# Substitutions in a minibinder against a UPF0102 protein

The target, UPF0102 protein QNI16_18065 from Xanthocytophaga flavus: MKYSKTKQTGNRGEDQAAEWLQSKGFEIVTRNFRYKRAEIDLIVRKDSCLIFVEVKTRSGTEFGEPETFVSSTQRKQIHAAAAEYIDSINWQRDIRFDIIAITLGNTTELFHIEDAFY

The 73-residue starting binder: MDFLKKLNERELQAIEFLLEVAAQMFKDEGPTEETKERAFKKVIRNLKKAELDRIPEEKDIRAALEEIKKLFQ

The binder's second helix lies across target strand residues Phe111 and Ile113 and nearby Phe69, flanked by Arg58, Glu109 and Arg75. Its third helix meets the target loop carrying Glu114 and Asp115.

All structures and binding outcomes here are computational predictions, not experimental measurements. Each step makes binder substitutions in the reference, the best design so far, and only an improvement replaces it.

## Step 1: E9K/A14S/L18Q

The modelled interaction gets weaker, and no reliable pose emerges. Binder Ala14 and Leu18 originally rest on target Phe111 and Ile113, while Glu9 only grazes the target. Polar replacements probably suit that hydrophobic patch poorly.

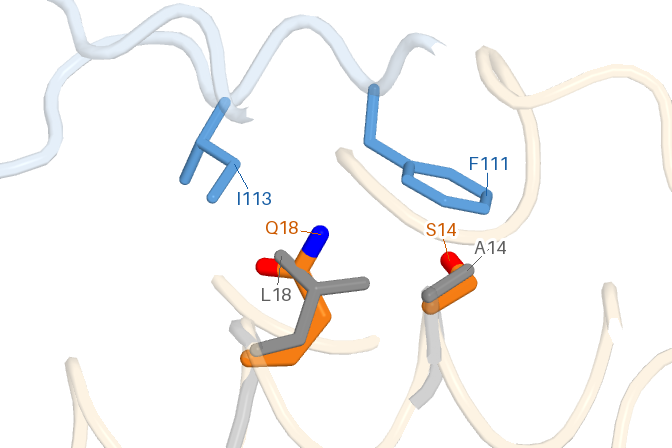
L18Q and A14S near target Phe111 and Ile113, with old side chains gray, new ones orange and target residues blue. Throughout, dashed lines are the polar contacts of just the one model drawn; the description keeps to bonds found in a majority of the models.

## Step 2: K42Q/E51Q

This pair weakens the modelled interaction and leaves the placement uncertain. Binder Lys42 pairs with target Asp115, whereas Glu51 has no steady partner. Glutamine cannot supply that salt bridge, which is the likelier cause.

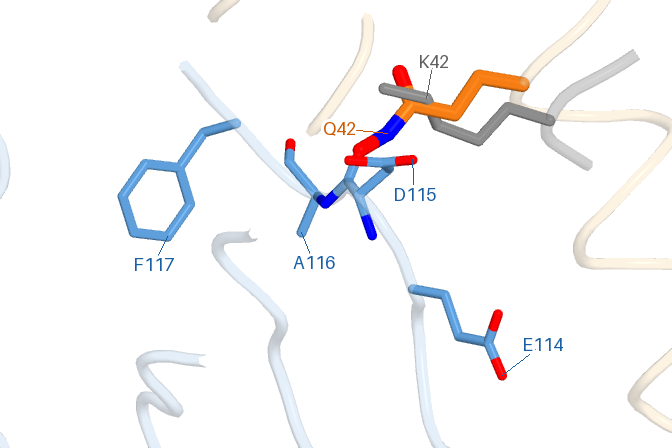
K42Q beside target Glu114, Asp115, Ala116 and Phe117.

## Step 3: E16L/V21A

The modelled interaction is weaker, with no dependable docking. In the reference, binder Glu16 leans on target Phe63, and Val21 sits among target Phe69, Ile113 and Ala116. Alanine may underfill that space, though its effect is not isolated.

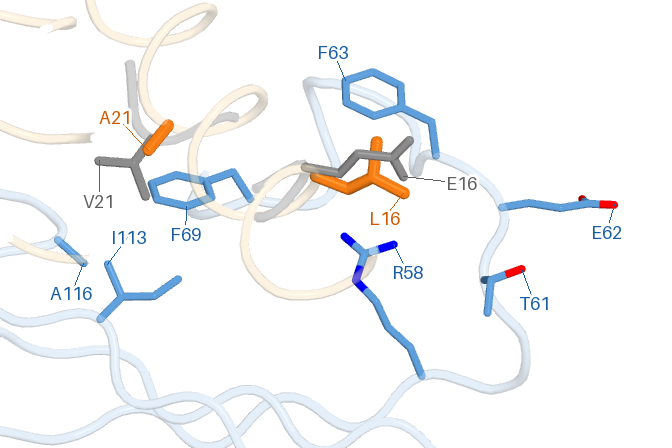
V21A and E16L with target Phe63, Phe69, Ile113 and Ala116.

## Step 4: R10V/N46D

Here the modelled interaction gets much weaker, and the pose is unresolved. Valine gives up binder Arg10's salt bridge to target Glu109. Binder Asn46 hydrogen-bonds to the backbone of target Glu114, and aspartate, lacking the amide donor, would bring negative charge to an acidic loop.

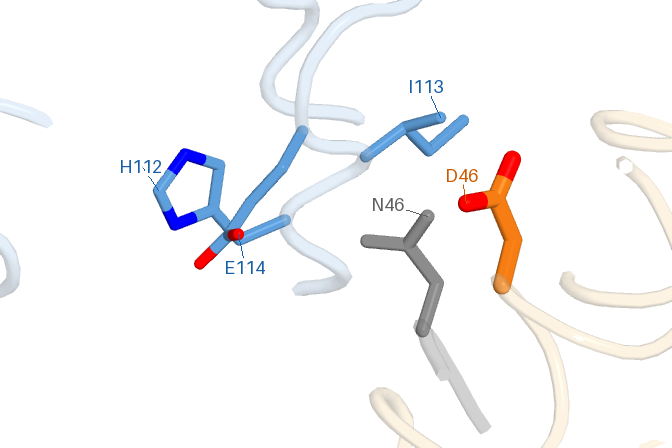
N46D next to target His112, Ile113 and Glu114.

## Step 5: E16R/E20N/A23E

The modelled interaction stays about the same, so the reference stands. Binder Asn20 trades the salt bridge to target Arg58 for a hydrogen bond to target Glu67's backbone, still touching Phe69. Binder Arg16 and Glu23 find no steady partners, and Lys42 loses its salt bridge. The lost contacts may be dispensable or offset.

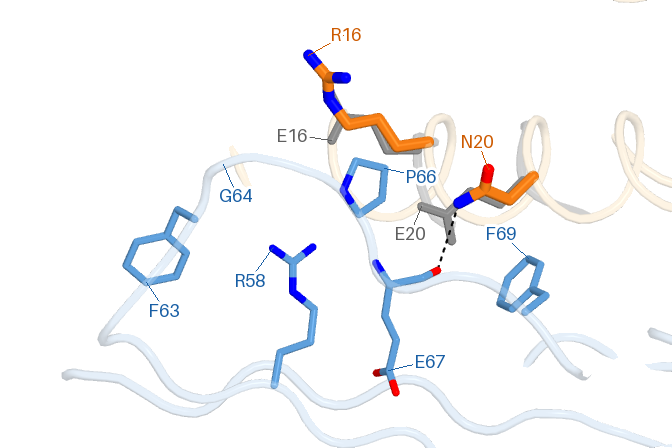
E20N and E16R near target Arg58, Phe63, Glu67 and Phe69.

## Step 6: E9R/F17D

A much stronger modelled interaction makes this the new reference. Binder Phe17 had nestled against target Arg58, Phe69, Ala101 and Ile113. Asp17 keeps the Phe69 contact and takes over the Arg58 salt bridge from binder Glu20. Likewise, binder Arg9 replaces Arg10 as the partner of target Glu109. Better placed charge pairs may outweigh the lost aromatic packing.

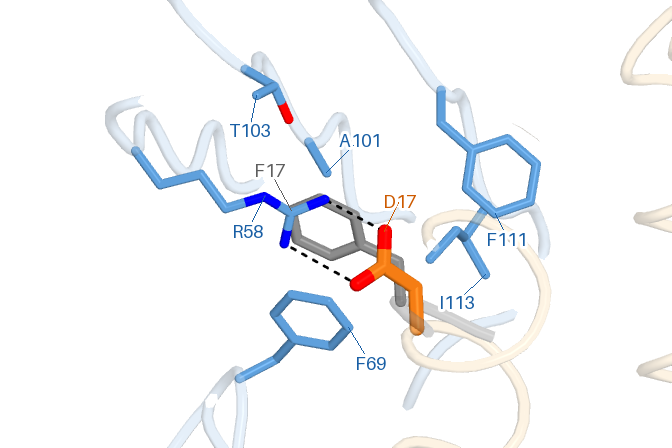
F17D among target Arg58, Phe69, Ala101, Phe111 and Ile113.

## Step 7: Q13H/E20R/A50G

The modelled interaction strengthens, and all three carry forward. Binder His13 keeps glutamine's contact with target Arg58, adds Met1 and Thr103, and hydrogen-bonds to Glu109. Binder Arg20 shifts its hydrogen bonding from target Thr68 to the Glu67 backbone, despite nearby Arg58's like charge. Binder Gly50 largely lets go of target Phe111, so His13's broader fit is a plausible source of the gain.

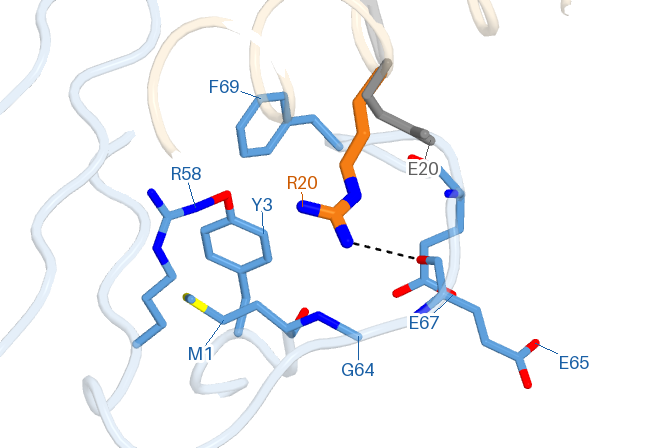
E20R with target Arg58, Glu67 and Phe69.

## Step 8: R9Q/L18F/Q24P

These weaken the modelled interaction sharply, leaving no trustworthy pose. Glutamine forfeits binder Arg9's salt bridge, and phenylalanine may crowd Leu18's place on target Phe111 and Ile113. Proline, replacing a glutamine that lies against target Arg75, probably disrupts the helix.

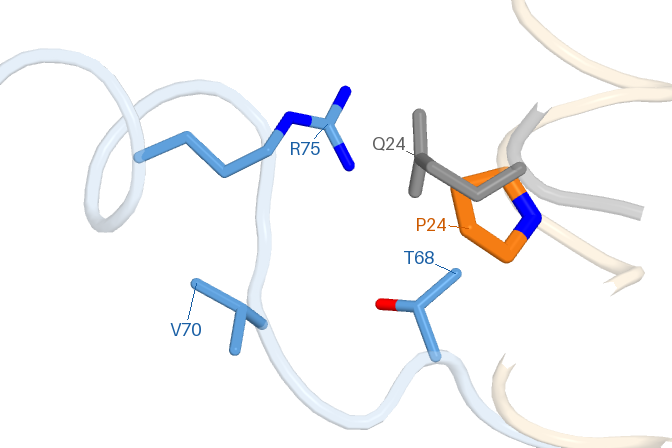
Q24P near target Thr68, Val70 and Arg75.

## Step 9: Q24F/D28K/T35I

The modelled interaction gets stronger, giving a new reference. Where glutamine reached only target Arg75, binder Phe24 also covers Thr68, Phe117 and Tyr118. Binder Lys28 swaps a salt bridge with Arg75 for like-charge proximity, but lies against Tyr118, as binder Glu29 now does. Position 35 stays off the interface. Burying this aromatic corner seems to outweigh the poorer electrostatics.

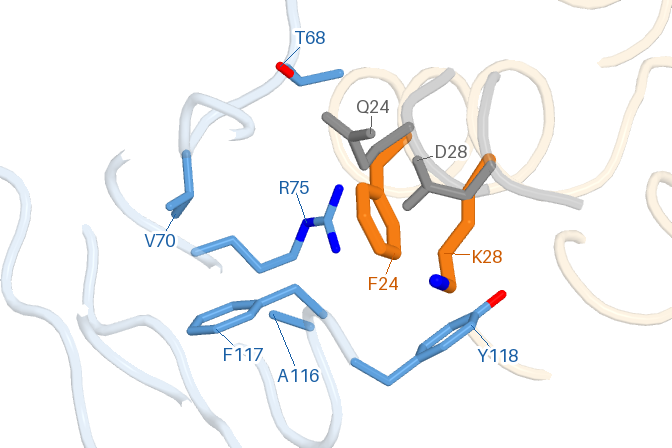
Q24F and D28K facing target Arg75, Phe117 and Tyr118.

## Step 10: R9Q/R20F

With this pair the modelled interaction grows stronger, and both enter the reference. Binder Phe20 gives up arginine's backbone hydrogen bond but spreads over target Gly64, Glu65, Pro66 and Phe69, also removing a positive charge near Arg58. Binder Gln9 hydrogen-bonds to target Glu109, which Arg9 was by now merely touching. R9Q is therefore unlikely to explain step 8 alone.

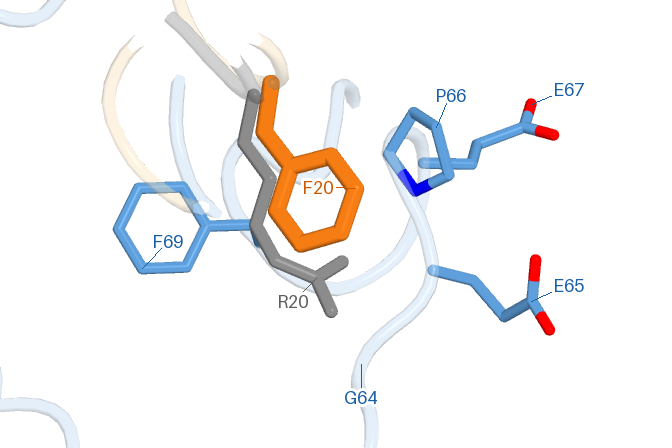
R20F against target Gly64, Glu65, Pro66 and Phe69.

## Step 11: Q9D/D17W/F24Q

The result is a weaker modelled interaction. Binder Trp17 reaches target Lys56, Ala101 and Ile113 but sacrifices the Arg58 salt bridge, and binder Phe20 slips off target Pro66 and Phe69. Binder Gln24 abandons the aromatic corner, while Asp9 loses the hydrogen bond to target Glu109. Extra bulk at 17 apparently cannot cover these losses.

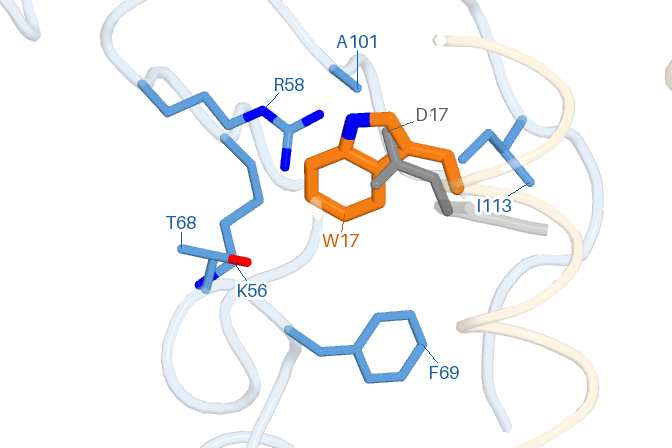
D17W amid target Lys56, Arg58, Phe69 and Ile113.

## Step 12: E16L/N46Q

The modelled interaction becomes far weaker, without a convincing pose. Binder Glu16 only brushes target Phe63, but Asn46 contacts target Ile113 and the Glu114 backbone. Glutamine's extra length may misplace the amide. E16L also appeared in step 3, however, so it remains a suspect.

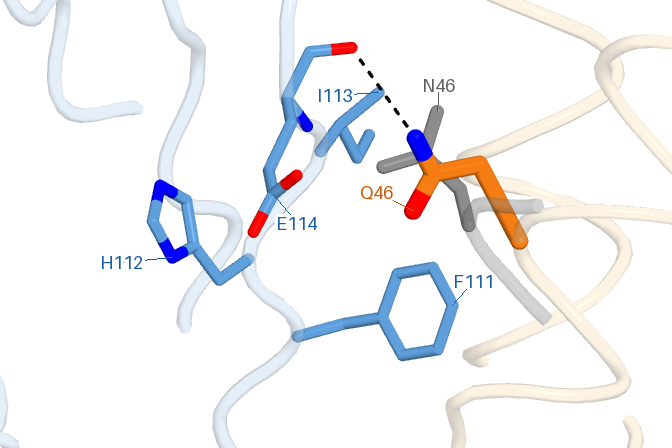
N46Q beside target Phe111, His112, Ile113 and Glu114.

## Step 13: D17V/F24W/E51D

A large weakening of the modelled interaction follows. Binder Val17 touches target Phe69 and Ile113 but cannot pair with Arg58. Binder Trp24 holds most of the aromatic corner, missing target Val70, and the shorter Asp51 loses glutamate's salt bridge to target Lys24. The lost charge pairs may matter more than the larger ring.

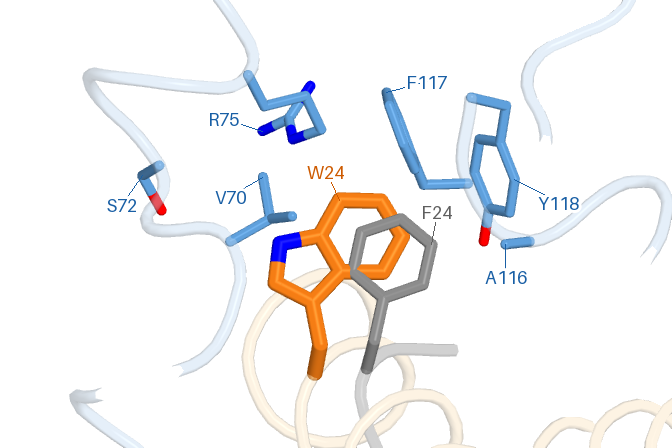
F24W with target Val70, Arg75, Phe117 and Tyr118.

## Step 14: H13P/F24Q

The modelled interaction weakens greatly. Binder Pro13 touches target Phe63 in place of histidine's partners Arg58 and Thr103, and may bend the helix. Binder Gln24 hydrogen-bonds to target Arg75 but leaves Val70, Phe117 and Tyr118, probably a poor trade.

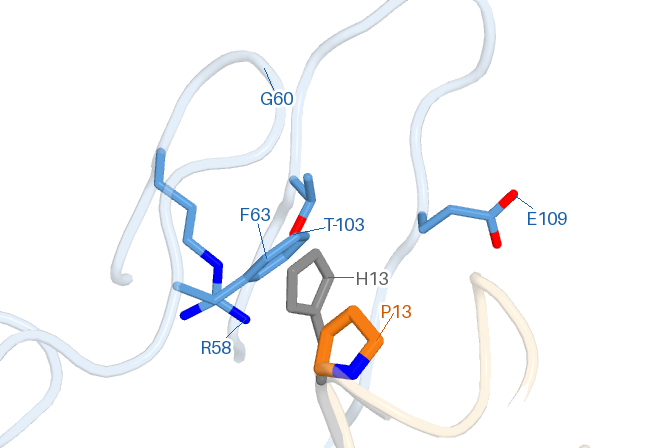
H13P near target Arg58, Phe63, Thr103 and Glu109.

## Step 15: R10L/V21S

This gives a much weaker modelled interaction and no settled placement. Binder Arg10 lies along target Glu109 and hydrogen-bonds to the Leu110 backbone, which leucine's side chain cannot do. Serine would shrink binder Val21's nonpolar contact with target Ile113 and Ala116. Both echo the losses in steps 3 and 4.

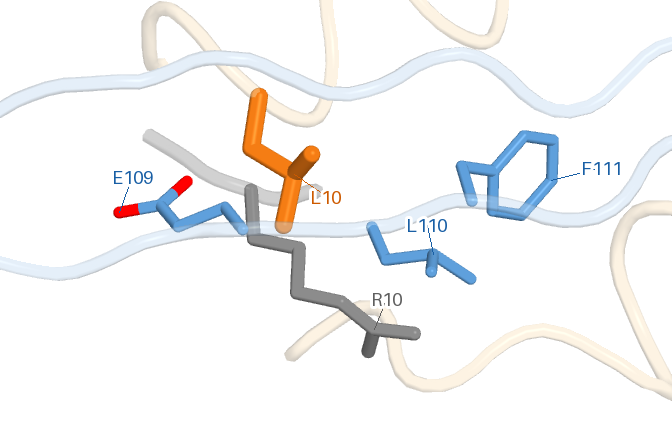
R10L alongside target Glu109, Leu110 and Phe111.

## Step 16: K27L/L52S

The modelled interaction is far weaker, and the binder's position is unclear. Leucine removes binder Lys27's salt bridge to target Glu67, while serine strips away Leu52's hydrophobic cover for target Phe111. Either could be responsible.

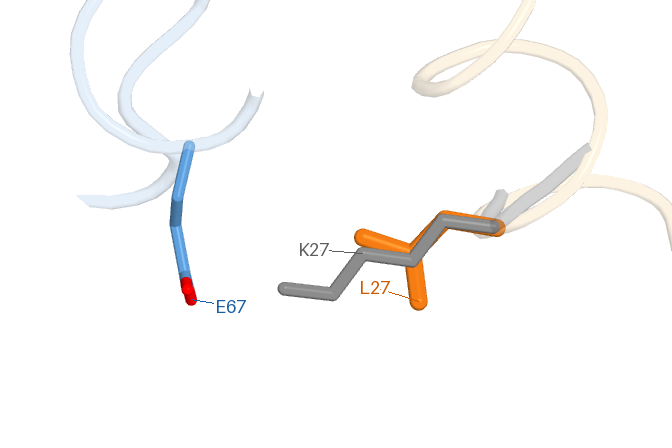
K27L near target Glu67, with the variant laid onto the earlier design's pose.

## Step 17: E29Q/R45W

These make the modelled interaction much weaker. Binder Gln29 loses glutamate's hydrogen bond and packing with target Tyr118, and binder Phe24, Met25 and Lys28 come off that ring too. Binder Trp45 offers target Glu114 a hydrogen bond where arginine made a salt bridge. Glu29 may help hold Tyr118 in place for its neighbours.

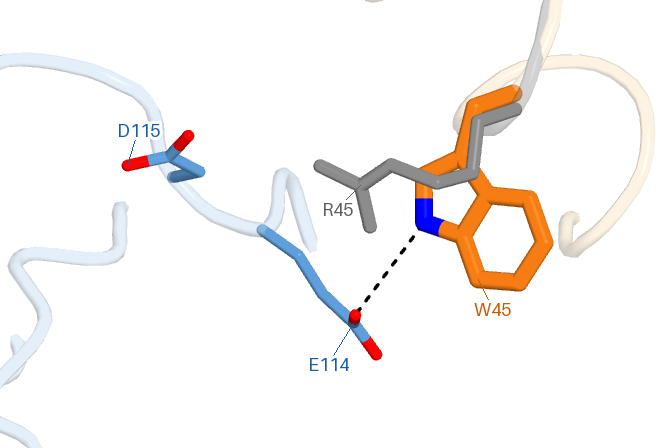
R45W beside target Glu114 and Asp115.

## What this target wants from a binder

The best design comes from step 10 and carries E9Q/Q13H/F17D/E20F/Q24F/D28K/T35I/A50G. Its modelled interaction is much stronger than at the start, and its interface is predicted with confidence.

Its sequence: MDFLKKLNQRELHAIEDLLFVAAFMFKKEGPTEEIKERAFKKVIRNLKKGELDRIPEEKDIRAALEEIKKLFQ

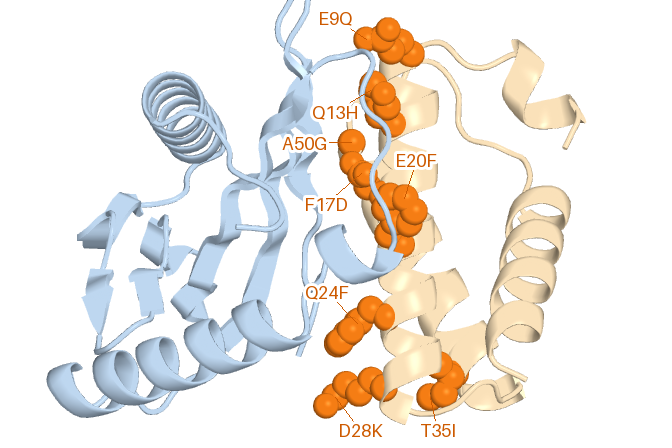
The final complex, with the target pale blue, the binder pale orange and side chains that differ from the start as orange spheres.

Because substitutions came in groups, individual preferences are inferences. The predictions favor a compact nonpolar centre: binder Ala14, Leu18, Val21 and Leu52 over target Phe111, Ile113 and Ala116. They also favor phenylalanines at binder 20, against target Gly64 to Pro66 and Phe69, and at 24, against target Val70, Arg75, Phe117 and Tyr118.

Around that centre, they favor matched polar groups. Binder Asp17 pairs with target Arg58, His13 meets target Thr103, and Gln9 and Arg10 engage target Glu109 and Leu110. Binder Lys27 faces target Glu67, and Glu29 holds target Tyr118. The acidic target loop at Glu114 and Asp115 suits binder Lys42, Arg45 and Lys49, with Asn46 bonding to its backbone.

The predictions argue against prolines in the second helix, polar replacements in the nonpolar centre, hydrophobic residues at binder 10 or 17, and changes to Asn46 or to the charges facing the acidic loop.